The target was adenylate kinase from Devosia.

Target sequence: MADAVRVLITGNGGSGKTWLGERLSRRLAVPLVRLDDLYWEGAYGGKERDKRVVFDEVVERATEGSWVMEGVYGWLLPAALPRASEFIFLDLPVEECLDNVRRRGNQGGGSEASFAALLAWVAEYPTRSNANSRQAHQQLWDGFEGTKYVLGNRGEIDEFAGLR

Starting nanobody, numbered sequentially rather than by an antibody scheme: QVQLQESGGGLVQAGGSLRLSCAASERITNILRMGWYRQAPGKEREFVATIFVDGYTIYADSVKGRFTISRDNAKNTVYLQMNSLKPEDTAVYYCAANPFDSSDNEYYWGQGTQVTVSS

Predicted structure:
Amino acid sequence: MADAVRVLITGNGGSGKTWLGERLSRRLAVPLVRLDDLYWEGAYGGKERDKRVVFDEVVERATEGSWVMEGVYGWLLPAALPRASEFIFLDLPVEECLDNVRRRGNQGGGSEASFAALLAWVAEYPTRSNANSRQAHQQLWDGFEGTKYVLGNRGEIDEFAGLR
Amino acid sequence: QVQLQESGGGLVQAGGSLRLSCAASERITNILRMGWYRQAPGKEREFVATIFVDGYTIYADSVKGRFTISRDNAKNTVYLQMNSLKPEDTAVYYCAANPFDSSDNEYYWGQGTQVTVSS
């Protein structure tokens, strides 16, 4: 292998980032780095880690070998983008993302308030103006100079994963 | 809180150059990203360029190849080098900063500096 394979994936909650990341990781035989695992101490959704510490850790991790990395955190993606060989934006319609989240939420016994908060957060993606928004992800994607893809529906994601 | 002071604006002929400066009240190595936005009269404020703490940069399509964002950590200053200026670049340019510890990626803004490009 002459060149490292370094695939970065972003998109809304419910867009299929982890599914695609796991599939590419297996196909390419490279580790999967989930940004949720780096940002949260212990269980996901618990205590947040210091953003600067996490940012610096991602900068260092991105220089190490080949990888697939996925997450929603637009403030964190720039730590990996200088090293990424490919950048994939999973830009699914918000209703499809919500449907995916609703389907997964019916498996547990979580509170209705916690589930409603998650759905609201996913629903806000196209209209919020923070770093974890559609606009922020689009801006990062537009600025990326390497090989890049935008995938707009599950069929495109499936086809992309099949060709790899 | 971060306070930002822009300088370097002015009047320039089309095809000319200007360099804007934005001095920060805190060390810019503690700021996730700093950037520039601009607002022409009667228009919405629009993104121009940003630089992240690790040096990664993003530019609006309208300025790619003409504008360069950079920083000097020792001087706590971010710069916008604007070359090949066009009349449509005329606007008030605002410096913006997003510190690591800000909630919900809130920006802090400078007062703005006027750039006027005559044809």

All structures and outcomes below were predicted by a model, and none was measured.

## Design 1: Y56A

Y56A, in CDR2, made the nanobody far less likely to bind, by the model, than the starting sequence, which served as the first reference. Tyr56 had rested against target residues Pro78, Leu81 and Pro82, and with alanine the binder could not be placed reliably. A methyl group was probably too small to cover this hydrophobic helical patch.

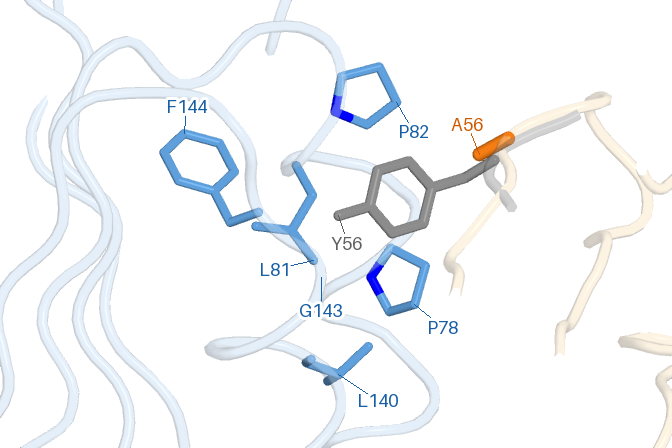
Y56A near target Pro78, Leu81 and Pro82, with the old side chain gray, the new one orange and target residues blue. The close-ups each come from a single predicted structure, whose polar contacts are dashed; only those that persist from model to model count as bonds in the text.

## Design 2: F100I

The model rated F100I, in CDR3, far less likely to bind than the reference. Phe100 had lain against target Lys51, Arg52 and Phe55, whereas the variant gave no dependable complex. Isoleucine is also hydrophobic, so the ring's size or flat shape may have mattered.

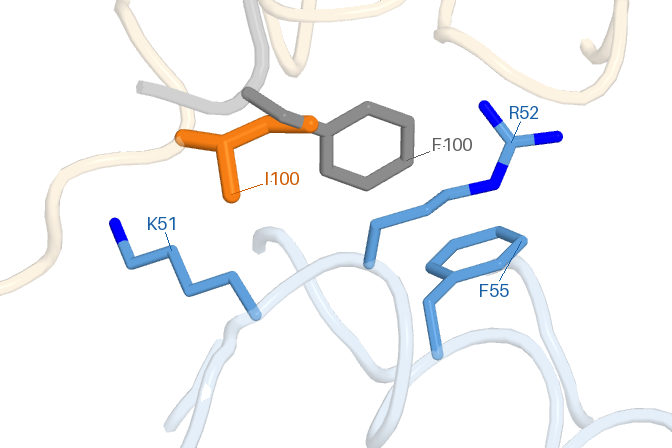
F100I beside target Lys51, Arg52 and Phe55.

## Design 3: F52R

With F52R in CDR2, predicted binding became far less likely. The original ring had contacted target Pro78, and the arginine variant had no well-defined docking position. A flexible, charged side chain presumably suited the nonpolar proline surface poorly.

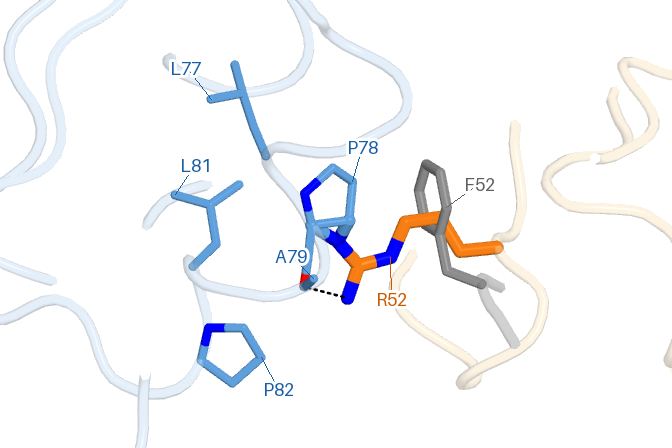
F52R with target Pro78 and its neighbours Leu77, Ala79, Leu81 and Pro82.

## Design 4: N30D

N30D, in CDR1, left the binder about as likely to bind, by the model, and was not kept. Asn30 had only grazed target Arg52, while aspartate formed a salt bridge with it. The cost of stripping water from the charges may have offset their attraction.

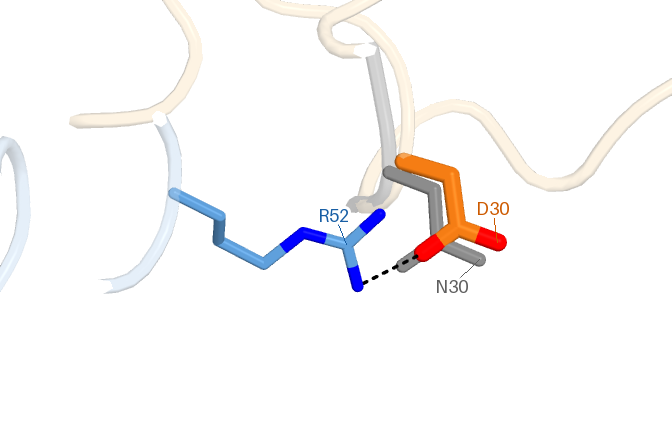
N30D next to target Arg52.

## Design 5: F100Q

Binding was predicted to be far less likely with F100Q. No reliable arrangement replaced the ring's contacts with target Lys51, Arg52 and Phe55. Polar glutamine, like isoleucine, lacks the broad aromatic face that this site appeared to favor.

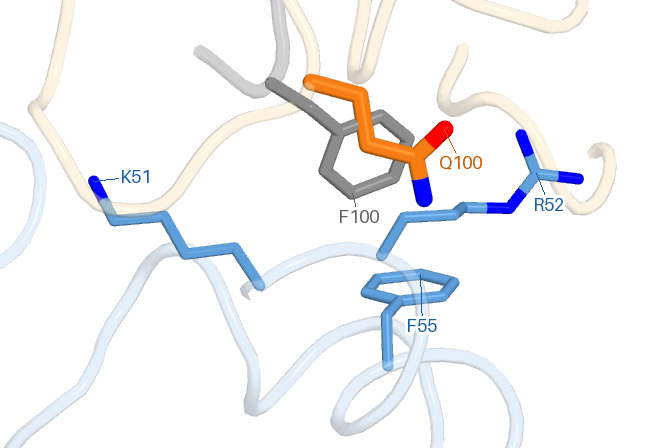
F100Q overlaid on the reference pose, with target Lys51, Arg52 and Phe55.

## Design 6: N30Y

N30Y produced a design that was far less likely to bind, according to the model. The complex became uncertain, which losing asparagine's marginal contact with target Arg52 did not explain. Since the similarly sized aspartate was tolerated, tyrosine's bulk was a possible cause.

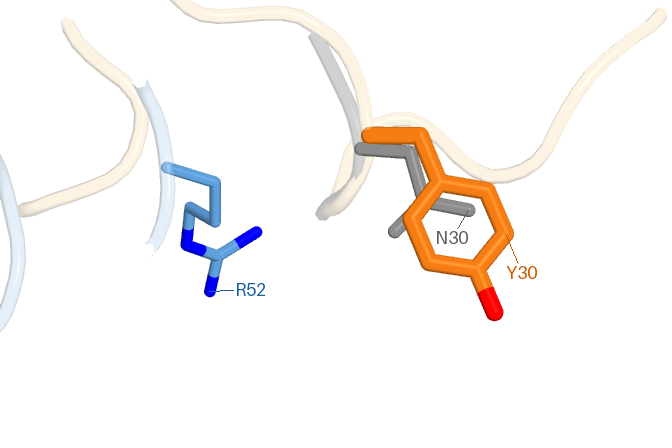
N30Y overlaid on the reference pose, near target Arg52.

## Design 7: S103V

S103V, in CDR3, made the nanobody more likely to bind, by the model, and this design became the reference. Ser103 had made no consistent contact. Valine nestled against target Lys51 and Trp75, and its backbone hydrogen-bonded to that of target Ala131. Its branched, nonpolar side chain plausibly suited the indole ring and lysine's hydrocarbon stem. Elsewhere, binder Tyr37 gained a hydrogen bond to target Gln139, and binder Ile58 reached target Gly143.

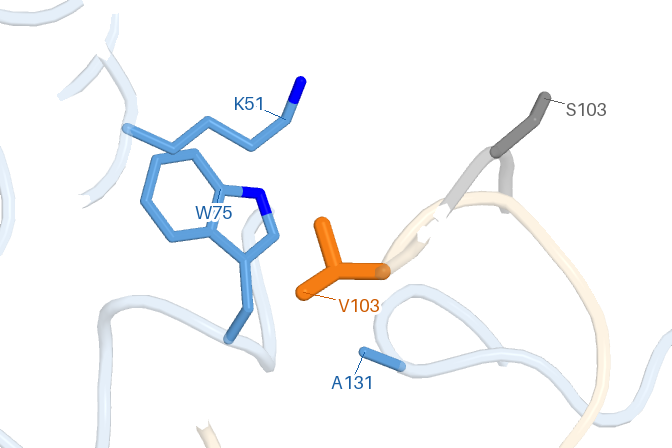
S103V with target Lys51, Trp75 and Ala131, the previous binder overlaid on the new pose.

## Design 8: L32N

Added to the S103V reference, L32N in CDR1 made binding far less likely in the model. Leu32 had contacted the aromatic target residues Phe55 and Trp75, and the variant could not be docked with confidence. The polar amide probably removed hydrophobic support that this reference needed.

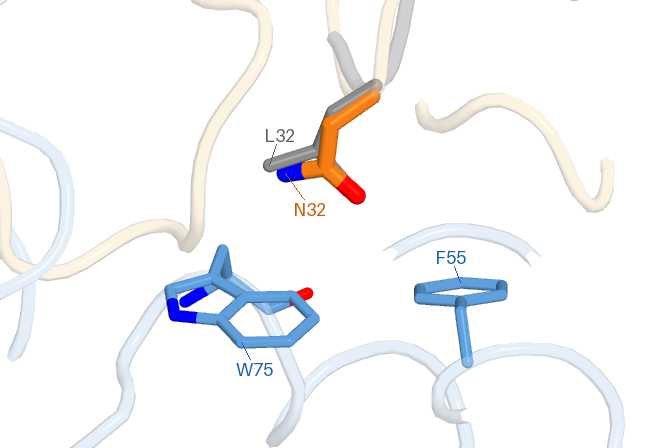
L32N overlaid on the reference pose, with target Phe55 and Trp75.

## Design 9: E106L

The CDR3 substitution E106L was computed to leave the binder far less likely to bind. Glu106 had hydrogen-bonded to Ser129 in a target loop, and no trustworthy complex emerged with leucine. The cause could have been the lost bond or a bulky nonpolar group in polar surroundings.

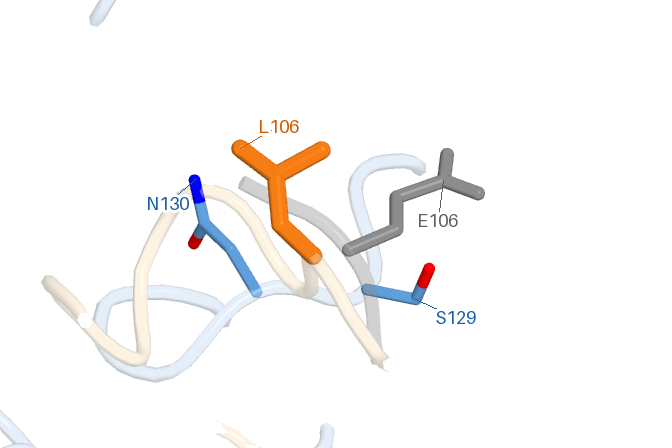
E106L overlaid on the reference pose, beside target Ser129 and Asn130.

## Design 10: I58L

By the model, I58L in CDR2 was about as likely to bind as the reference, which was retained. Leucine met the same target residues as isoleucine, namely Gln139, Leu140 and Gly143, suggesting that either isomer could fill the space. The hydrogen bond from binder Tyr37 to target Gln139 disappeared without evident cost.

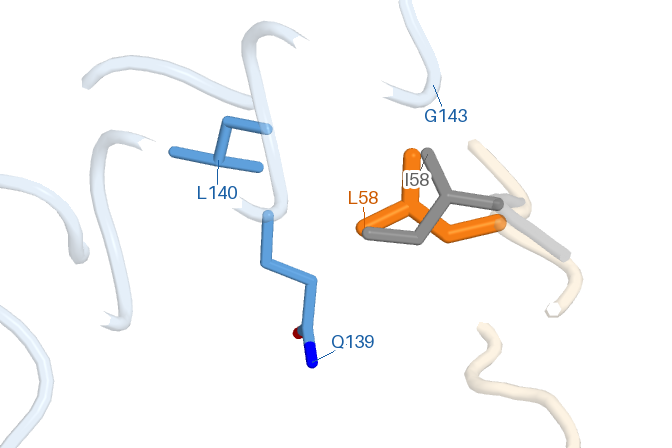
I58L against target Gln139, Leu140 and Gly143.

## Design 11: F100E

F100E made predicted binding far less likely. Glutamate might in principle have paired with target Lys51 or Arg52, but the model found no settled complex. Together with the isoleucine and glutamine results, this suggested that those residues and target Phe55 served mainly as a surface for an aromatic ring.

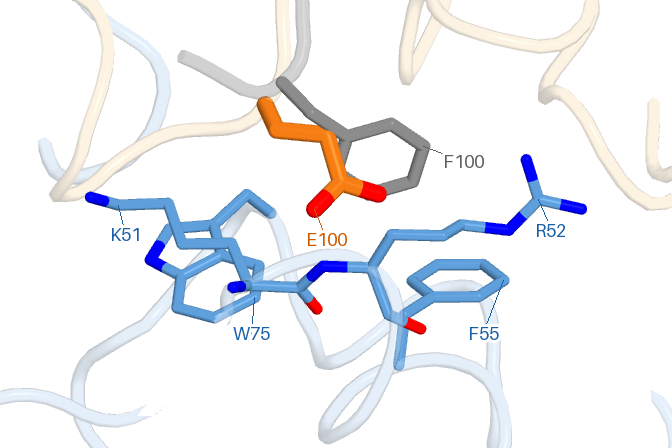
F100E overlaid on the reference pose, with target Lys51, Arg52, Phe55 and Trp75.

## Design 12: D54N

The model judged D54N, in CDR2, more likely to bind, and D54N/S103V became the reference. Asparagine kept aspartate's contact with target Phe55 and added a hydrogen bond to the backbone of target Pro78. An amide can donate a hydrogen to a backbone carbonyl, which a carboxylate cannot. Removing a charge beside nonpolar residues may also have helped.

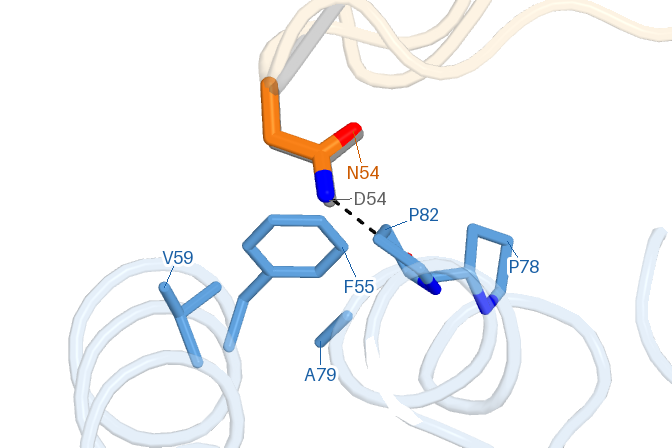
D54N among target Phe55, Val59, Pro78, Ala79 and Pro82.

## Design 13: L32N

Added to the D54N/S103V reference, L32N made binding more likely in the model and was carried forward. Where leucine had contacted target Phe55 and Trp75, asparagine lay against Trp75 and hydrogen-bonded to its backbone. Binder Arg33 gained a hydrogen bond to the backbone of target Gly74, and binder Tyr107 met target Asn130. The backbone bond from binder Val103 to target Ala131 was lost, as was a salt bridge from binder Asp104 to target Lys51.

Only D54N distinguished this design from design 8, where the same substitution had been strongly unfavorable. Asn54 may have steadied the interface enough for Asn32 to form its bond.

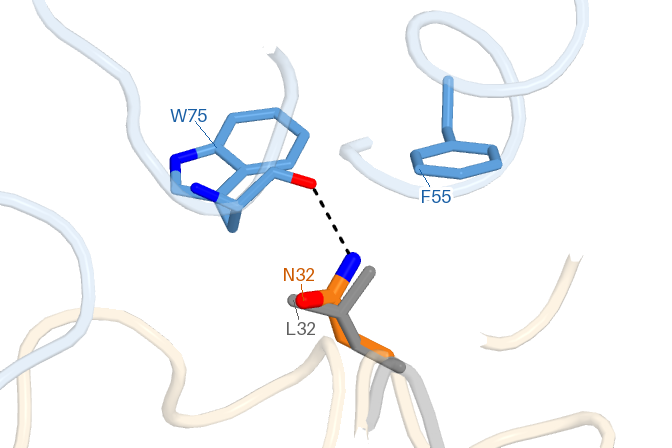
L32N beside target Phe55 and Trp75.

## Design 14: N54L

Compared with the L32N/D54N/S103V reference, N54L was less likely to bind, by the model, and was dropped. Leucine contacted target Phe55 and Val59 but could not keep the hydrogen bond to target Pro78. Binder Tyr56 left target Pro82 for Leu140, bonding to the backbones of target Leu140 and Phe144, while binder Arg33 and Tyr37 lost their bonds to target Gly74 and Gln139, respectively. Because leucine is also neutral, asparagine's advantage probably involved its hydrogen bond rather than lack of charge alone.

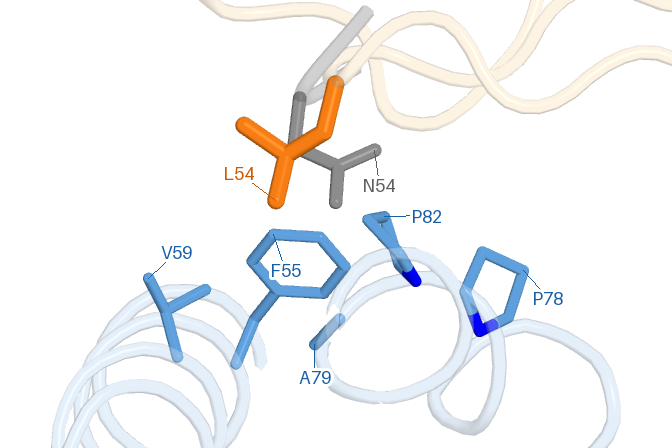
N54L among target Phe55, Val59, Pro78, Ala79 and Pro82.

## Design 15: F52Y

F52Y left the predicted likelihood of binding essentially unchanged, and the reference stood. Both rings contacted target Pro78 and Leu140, which may explain why tyrosine was tolerated where arginine had not been. Binder Asn32 shifted its packing from target Trp75 to Phe55, and binder Arg33 exchanged its hydrogen bond to target Gly74 for one to Gln139.

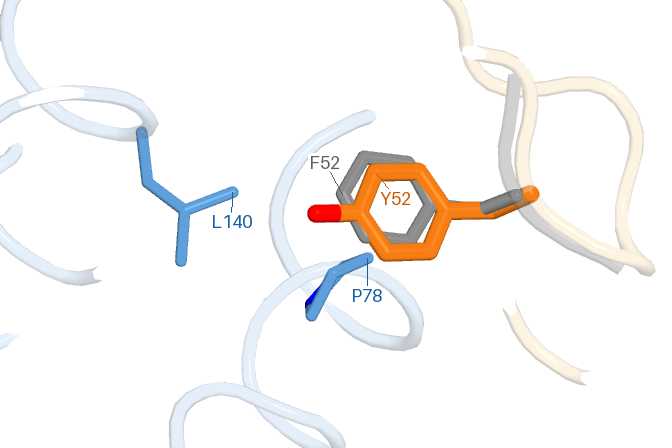
F52Y with target Pro78 and Leu140.

## Design 16: E106G

With E106G, the nanobody was about as likely to bind as before, by the model, and the substitution was not adopted. In this reference Glu106 only brushed target Ser129 and Asn130, as did glycine. Glutamate thus seemed dispensable here, so the earlier E106L penalty may have reflected leucine's nonpolar bulk or the different reference.

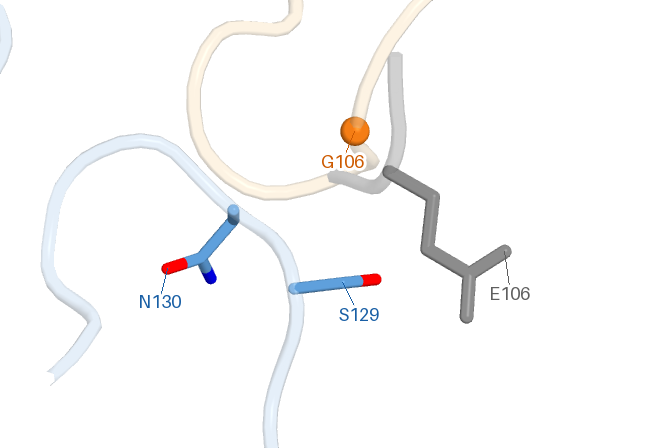
E106G near target Ser129 and Asn130.

## Final design and target preferences

The best design was L32N/D54N/S103V, which the model rated far more likely to bind than the starting nanobody and placed on the target with confidence.

Final sequence: QVQLQESGGGLVQAGGSLRLSCAASERITNINRMGWYRQAPGKEREFVATIFVNGYTIYADSVKGRFTISRDNAKNTVYLQMNSLKPEDTAVYYCAANPFDSVDNEYYWGQGTQVTVSS

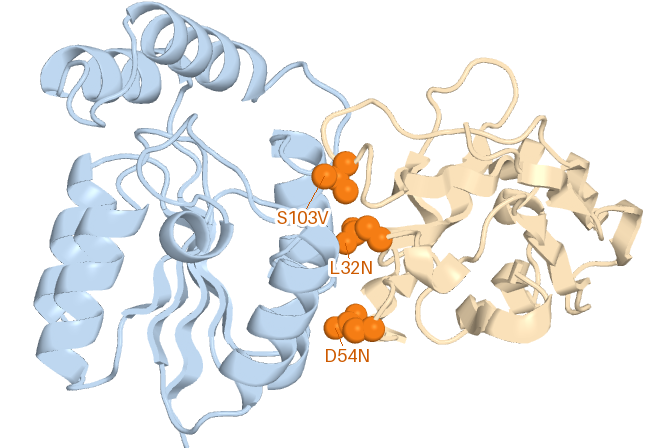
The final complex, with the target pale blue, the binder pale orange and side chains that differ from the start as orange spheres.

The predictions favored aromatic side chains against the target's helices. These were binder Phe100 at target Lys51, Arg52 and Phe55, binder Tyr56 over target Pro78, Leu81 and Pro82, and phenylalanine or tyrosine at binder position 52 against target Pro78 and Leu140. Aliphatic residues extended this surface, with valine at binder position 103 beside target Lys51 and Trp75, and isoleucine or leucine at binder position 58 near target Gln139 and Leu140.

The model also preferred small neutral amides that could bond to the target backbone, with binder Asn54 reaching target Pro78 and binder Asn32 reaching target Trp75. Asn32 was favored only once Asn54 was present, so a substitution rejected in one background could be worth retesting in another.

The predictions argued against removing the rings at binder positions 52, 56 and 100, and against tyrosine at 30 or leucine at 54 or 106. An added salt bridge from binder position 30 brought no predicted benefit, and the computed gains instead accompanied nonpolar packing and hydrogen bonds to the target backbone.